A tryptophan on one of the helices of an N-acetyltransferase from Micrococcales marks the site considered here. Around it lie alanine-rich helical turns, two phenylalanines, a second tryptophan and several loops. The binder is a 125-residue nanobody.

Target sequence: MTTADASVRSATADDATTVGQVQALVWQQAYDGVVPPQVHAAFDPRAFAAAWADSLRTPPEGVHRLLVACAGEQVVGFVAIGPSQDPDAGQTTGEVTALGVHPGHRRQGHGSRLVNAAVDILREAGAEHVATWSLVEHEALRGFLTGAGLVPDGAYRDRVISPDGDTAREVRLVAALTDETP

Starting binder: QVQLQESGGGLVQAGGSLRLSCAASGHTSSILVIGWFRQAPGKEREFVGAITWFTGRTSYADSVKDRFTISRDNAKNTVYLEMNNLKPEDTAVYYCAAFQLPVPLRPGNQPDLYWGQGTQVTVSS

Predicted structure:
Amino acid sequence: MTTADASVRSATADDATTVGQVQALVWQQAYDGVVPPQVHAAFDPRAFAAAWADSLRTPPEGVHRLLVACAGEQVVGFVAIGPSQDPDAGQTTGEVTALGVHPGHRRQGHGSRLVNAAVDILREAGAEHVATWSLVEHEALRGFLTGAGLVPDGAYRDRVISPDGDTAREVRLVAALTDETP
Amino acid sequence: QVQLQESGGGLVQAGGSLRLSCAASGHTSSILVIGWFRQAPGKEREFVGAITWFTGRTSYADSVKDRFTISRDNAKNTVYLEMNNLKPEDTAVYYCAAFQLPVPLRPGNQPDLYWGQGTQVTVSS
């Protein structure tokens, strides 16, 4: 059996269109029934692509990175990382700020490769912890993250999800990144 | 960050028309939706209508449907609220708001929801 080439690499500006397409599909599913219809209607590939292109041309200082997962030449997933912005985070906490895999390419290891690459970059940058926020409703995502070693730390927040000020609850999952030997 | 400035409010007789403007500046590529809201004295702020930033899809509250129209001028990064057949109950301060979901690789603590300062509309009977 010939396995498809699967890889993870840093994104370039040329990837913005495809990342925007993947993000739109992922978020249309993830926020269905969570955000009002006028917000859901705004989850457009061009909107996300424009935001990514802007960010990739003028990235913030620090460990900010966008990585893509590829099946052969096709971009099928992405992960974004940066320093944690949480008030209770230490200076050495990194964050996975977005993670998505094309719905038609799930359960093929892309998510694990993305998280592993994100963790490697954060660890090399000196991060001692990684955090990510997940909607309470996203049980499958939390199961995946828990299998990857991130566990809830008891923190929650109510994220604004509409221009009306509606909120949805998220929980934080955390893992230590320091090597340890028993 | 996004900055919003409303304009175009004023005094108008019932049955009349006004057009409000919401000019957006700053990092406008992160905007997903512009919404219009209004608040009459002693009442809670209420939704009036919204437009998606890139695709121009609109939605409206039932109370203003068929009287109000939202449009966008892409060249000016400006959203308009055209209000027709105005009634005294339309009297309020009108606000625009920009909604952004987090875009990875954004700097710092930036709000997901950003408000303009408001413009007064008064409809005399």

All structures and effects on binding described here come from computation, and none has been measured. Numbering runs sequentially along each chain, without an antibody scheme. Replacements are always in the binder, and three-letter names denote target residues unless assigned to the binder. Each variant is built on, and compared with, the current lead, initially the starting binder.

The first variant changes threonine 52 to arginine in CDR2, where the threonine rests on Ala41 and Ala42. With this replacement, the binder is predicted to bind much less strongly. No reliable complex emerges, perhaps because a long, charged side chain fits poorly against two alanines.

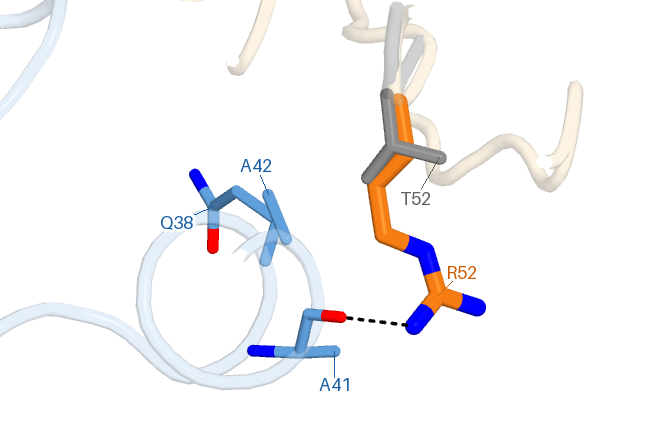
Threonine 52 to arginine near Gln38, Ala41 and Ala42, with the old side chain gray, the new one orange and target residues blue. These views use one predicted model apiece and draw its polar contacts as dashes; the text follows the consensus of the predictions, so the two can differ.

The next variant combines serine 29 to glutamine, serine 59 to alanine, leucine 101 to histidine and aspartate 112 to glutamate. The serines make only glancing contacts, the leucine meets Phe43, and the aspartate touches Val160 and forms a salt bridge with Arg159. The variant loses much of its predicted affinity. Its placement is uncertain, and no single replacement can be blamed.

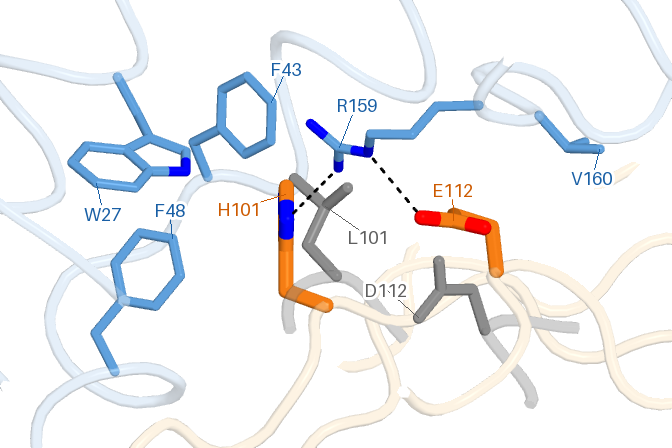
Leucine 101 to histidine and aspartate 112 to glutamate, with Trp27, Phe43, Arg159 and Val160.

Serine 30 to arginine, leucine 32 to phenylalanine and phenylalanine 54 to tyrosine are made together. The serine has no lasting contact, the leucine touches Phe43, and the phenylalanine covers Ala47 and Ala50. In the model, the combination severely hinders binding. It yields no dependable pose from which to read a cause.

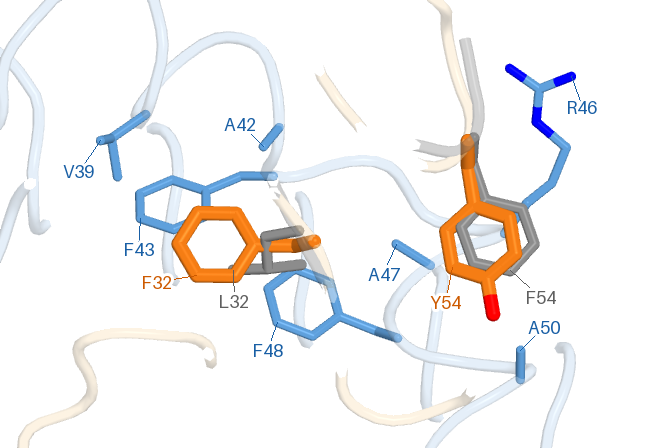
Leucine 32 to phenylalanine and phenylalanine 54 to tyrosine, with Phe43, Ala47, Phe48 and Ala50.

Phenylalanine 54 to tyrosine is then made alone, over Ala47 and Ala50. Predicted affinity stays about the same, and the lead is unchanged. The tyrosine covers both alanines, and binder Ser29 gains a hydrogen bond to Asp54. Either ring appears to suit this patch of methyl groups.

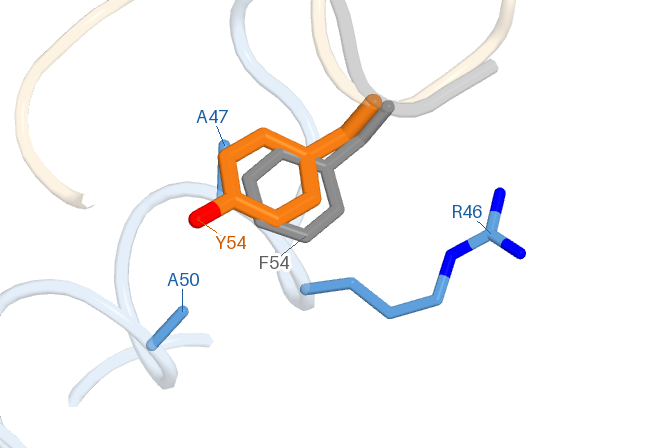
Phenylalanine 54 to tyrosine beside Arg46, Ala47 and Ala50.

Another variant joins serine 59 to histidine, proline 104 to valine and aspartate 112 to methionine. The serine grazes Gln38, the CDR3 proline sits against Trp52, Ala80 and Ala98, and the aspartate pairs with Arg159. Binding would probably be compromised. The histidine settles on Gln38, but the valine only skims the target and the methionine cannot form the salt bridge. Either loss might contribute.

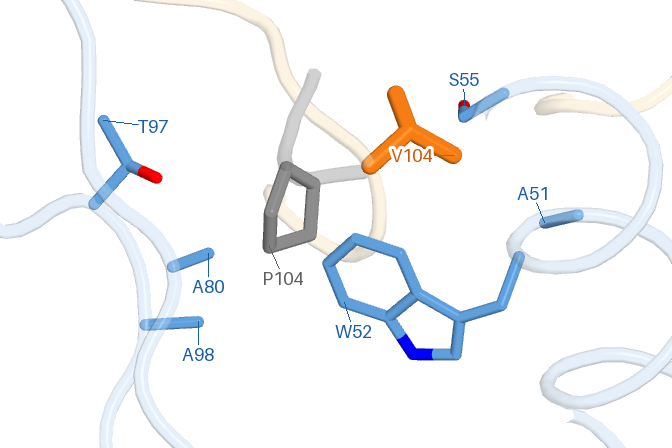
Proline 104 to valine among Ala51, Trp52, Ser55, Ala80 and Ala98.

Valine 33 to isoleucine, proline 104 to glycine, glycine 108 to serine and asparagine 109 to aspartate follow. The valine lightly touches Gln38, Val39, Ala42 and Pro163, the proline meets Trp52, and the other two lie by Gln85. With these in place, computed binding is about the same as for the current lead, which stays. The isoleucine packs more fully, binder Val103 reaches Phe48, and the backbone of binder Leu105 hydrogen-bonds to Ser55. These gains may offset contacts lost at positions 104, 108 and 109.

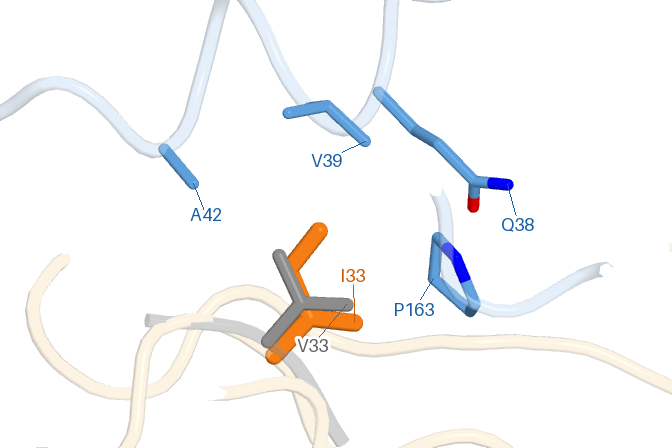
Valine 33 to isoleucine with Gln38, Val39, Ala42 and Pro163.

The next set is proline 104 to alanine, arginine 106 to isoleucine and leucine 113 to tyrosine. The proline adjoins Trp52, the arginine brushes Pro60 and His64, and the leucine rests on Pro163. So edited, the binder is expected to bind less strongly. The alanine touches Ala51, and the tyrosine hydrogen-bonds to the backbone of Ser162 and Pro163. Binder Phe99 loses those two residues, so the tyrosine may be displacing an existing contact.

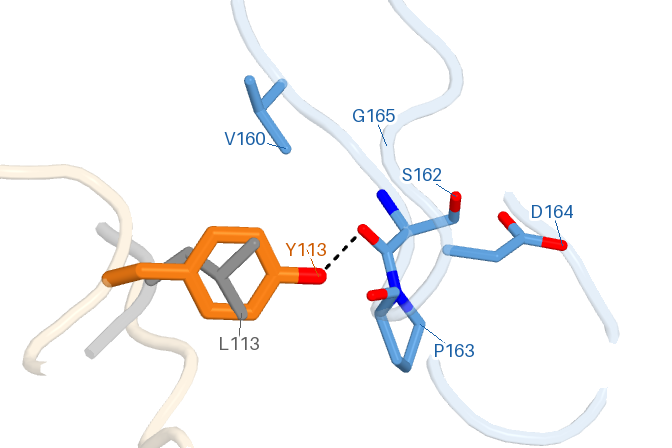
Leucine 113 to tyrosine beside Val160, Ser162, Pro163 and Asp164.

Leucine 105 to glutamine alters a CDR3 side chain lodged among Trp52, Ser55, His64 and Arg65. This variant loses predicted affinity. The glutamine keeps Trp52 and Ser55 and meets Pro60, but leaves His64 and Arg65. A polar amide is probably a poorer partner than leucine for the tryptophan ring and its surroundings.

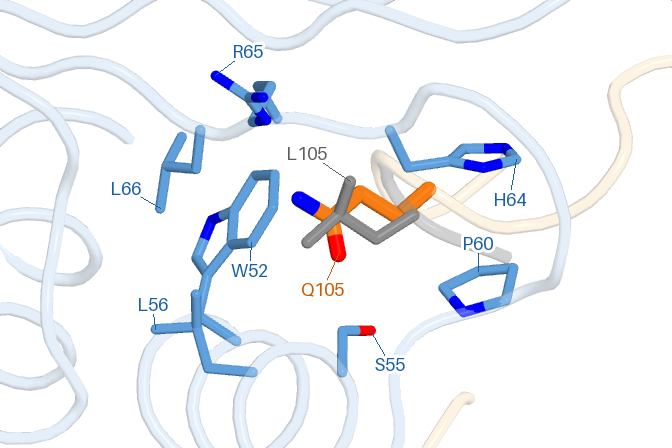
Leucine 105 to glutamine among Trp52, Ser55, Pro60, His64 and Arg65.

Serine 59 to aspartate changes a CDR2 residue that scarcely reaches Gln38. The replacement is essentially neutral for modelled binding and is not kept. The aspartate is just as distant, suggesting a peripheral position that tolerates a negative charge.

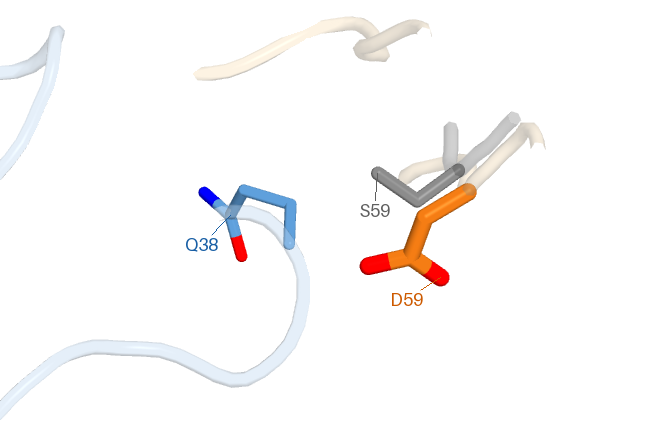
Serine 59 to aspartate near Gln38.

Leucine 32 to glutamate, leucine 101 to methionine, glycine 108 to glutamine and asparagine 109 to alanine come together. Both leucines contact Phe43, while the other two residues border Gln85. Predicted affinity goes down. The methionine keeps Phe43 and adds Tyr31, and the alanine makes a backbone hydrogen bond to Gln85, but the glutamate only grazes Ala42 and Phe48. A charge on this nonpolar patch is a plausible cause, although it is not isolated.

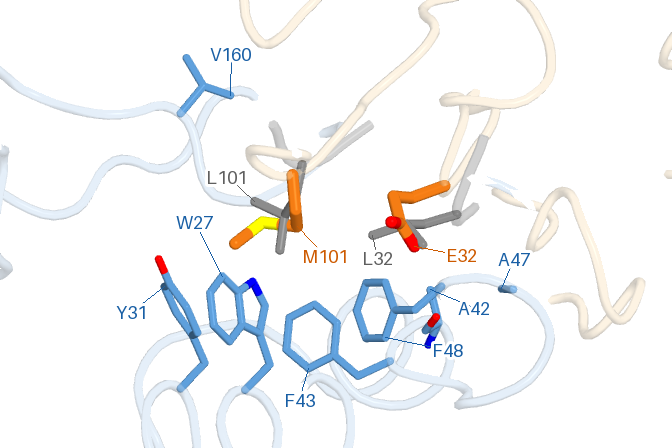
Leucine 32 to glutamate and leucine 101 to methionine, with Tyr31, Ala42, Phe43 and Phe48.

A further variant carries leucine 32 to phenylalanine, leucine 101 to histidine, proline 104 to serine and leucine 113 to glycine. The original residues touch Phe43 (positions 32 and 101), Trp52 and Pro163. Binding would probably be badly compromised. The model finds no settled arrangement, possibly because three nonpolar contacts are altered to polar side chains or removed at once.

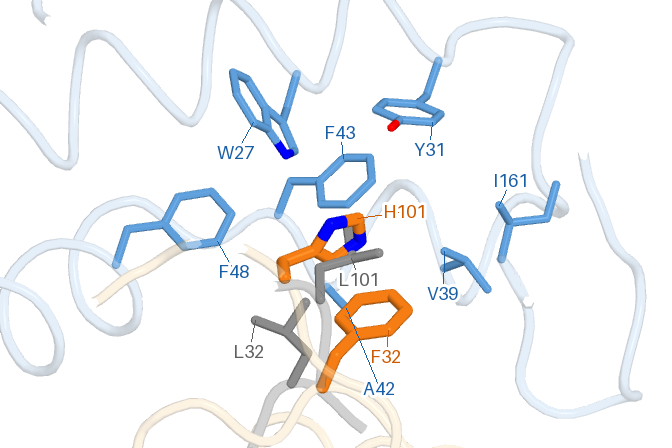
Leucine 32 to phenylalanine and leucine 101 to histidine, with Trp27, Phe43 and Phe48.

Serine 30 to arginine, leucine 32 to phenylalanine and phenylalanine 54 to tyrosine return, now with proline 104 to glycine. The serine is free, and the others touch Phe43, the Ala47 and Ala50 pair, and Trp52, respectively. Predicted binding is stronger, and this variant becomes the current lead. The new phenylalanine spreads over Ala42, Ala47 and Phe48, and binder Val103 reaches Phe48, although the salt bridge to Arg159 disappears. Only the glycine separates this variant from the earlier triple replacement. Its flexibility may let CDR3 accommodate the other changes.

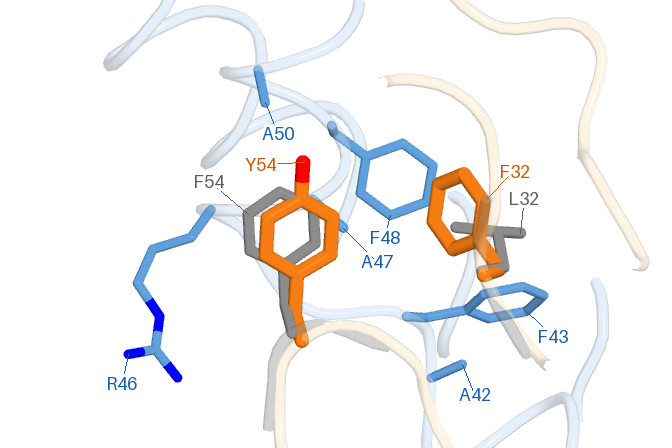
Leucine 32 to phenylalanine and phenylalanine 54 to tyrosine, with Ala42, Ala47, Phe48 and Ala50.

Tyrosine 54 to glycine removes the ring lying over Ala47 and Ala50. The resulting binder is predicted to bind far less strongly. No trustworthy pose remains. Since phenylalanine and tyrosine perform alike here, the ring's cover of the helix is probably what matters.

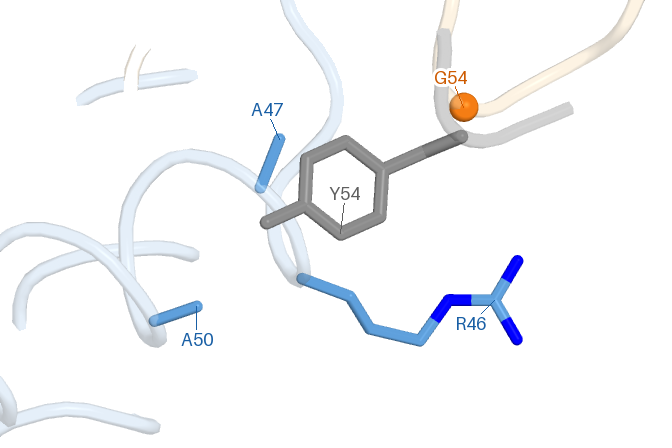
Tyrosine 54 to glycine beside Arg46, Ala47 and Ala50.

Leucine 101 to proline changes a CDR3 residue that now touches Trp27 and Phe43. The variant gains predicted affinity and takes over as the current lead. The proline keeps only Trp27, while binder Pro102 regains Arg159. Binder Arg30 forms a salt bridge with Asp54, which binder Ser29 releases. The proline may stiffen the loop in a favorable shape, since its own contacts do not explain the gain.

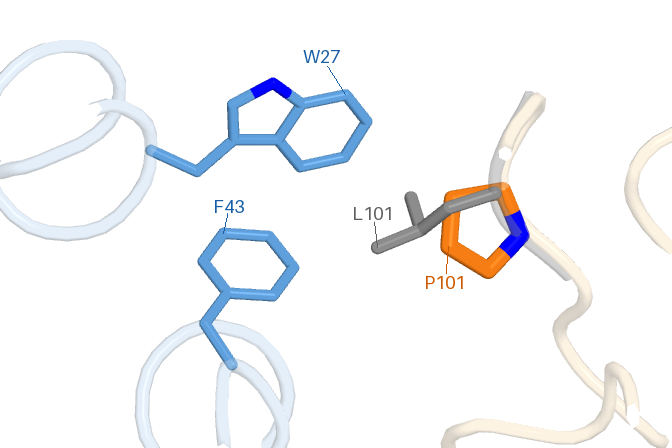
Leucine 101 to proline with Trp27 and Phe43.

Valine 33 to isoleucine, glutamine 100 to leucine and glycine 108 to serine are combined. The valine lightly touches Gln38, Val39, Ala42 and Pro163, the glutamine has no stable partner, and the glycine skims Gln85. Together they help computed binding, and all three are carried forward. The isoleucine packs against Val39, Ala42 and Pro163, the leucine makes no steady contact, and the serine hydrogen-bonds to Glu95 and the Gln85 backbone. Fuller packing and polar pairing could both contribute, though the serine made no such bonds in its earlier setting.

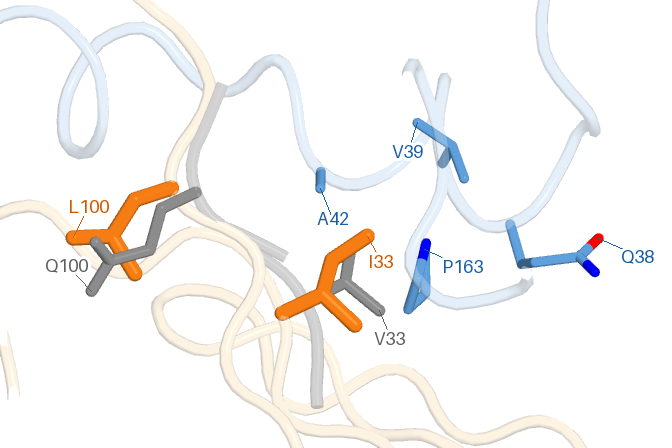
Valine 33 to isoleucine and glutamine 100 to leucine, with Val39, Ala42 and Pro163.

Phenylalanine 32 to histidine, threonine 55 to lysine, leucine 105 to arginine and leucine 113 to glutamate form another variant. The outgoing residues contact the Phe43 and Phe48 patch, Asp44, the Trp52 region, and Val160 with Pro163, respectively. Predicted affinity falls sharply. The binder cannot be placed with confidence, plausibly because three hydrophobic contacts become polar or charged together.

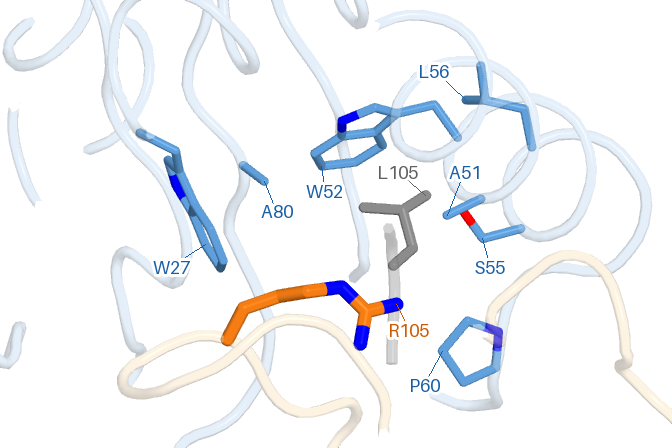
Leucine 105 to arginine, overlaid on the earlier design's pose, with Trp52, Ser55 and Pro60.

Phenylalanine 32 to asparagine replaces only the CDR1 ring that spans Ala42, Phe43, Ala47 and Phe48. Binding would probably be greatly compromised. The asparagine retains just Ala42, hydrogen-bonding to its backbone, and binder Arg30 and Thr55 also lose packing contacts. A hydrogen bond seems a poor substitute for broad nonpolar cover.

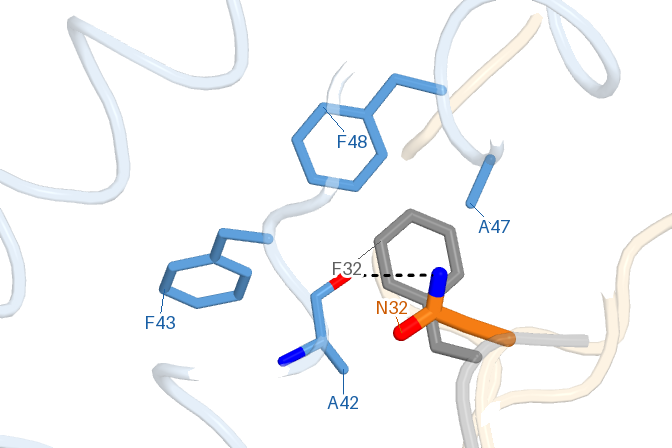
Phenylalanine 32 to asparagine with Ala42, Phe43, Ala47 and Phe48.

The best design is therefore the lead carrying binder residues Arg30, Phe32, Ile33, Tyr54, Leu100, Pro101, Gly104 and Ser108. Its interface is modelled with confidence, and its predicted binding is far better than that of the starting binder.

Final binder: QVQLQESGGGLVQAGGSLRLSCAASGHTSRIFIIGWFRQAPGKEREFVGAITWYTGRTSYADSVKDRFTISRDNAKNTVYLEMNNLKPEDTAVYYCAAFLPPVGLRPSNQPDLYWGQGTQVTVSS

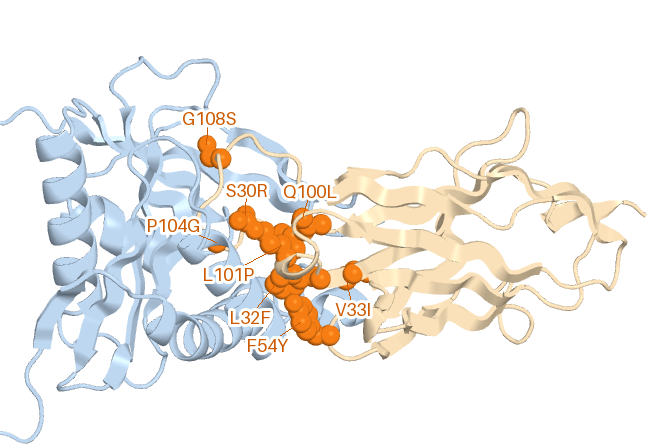
The final complex, with the target pale blue, the binder pale orange and side chains that differ from the start as orange spheres.

The predictions favor a binder that covers this target's nonpolar patches. Single replacements support a large hydrophobic side chain at binder position 32 against Phe43 and Phe48, an aromatic ring at 54 over Ala47 and Ala50, and leucine at 105 beside Trp52. They also favor proline at 101 against Trp27, with glycine at 104 helping in the presence of the changes at 30, 32 and 54. Less directly, the models support nonpolar residues at 33, 99 and 113 around Pro163, arginine at 30 facing Asp54, and serine at 108 facing Gln85 and Glu95. Position 59 appears tolerant, and the salt bridge to Arg159 seems dispensable. The changes to avoid are polar side chains at 32 or 105, loss of the ring at 54, and a long, charged residue at 52.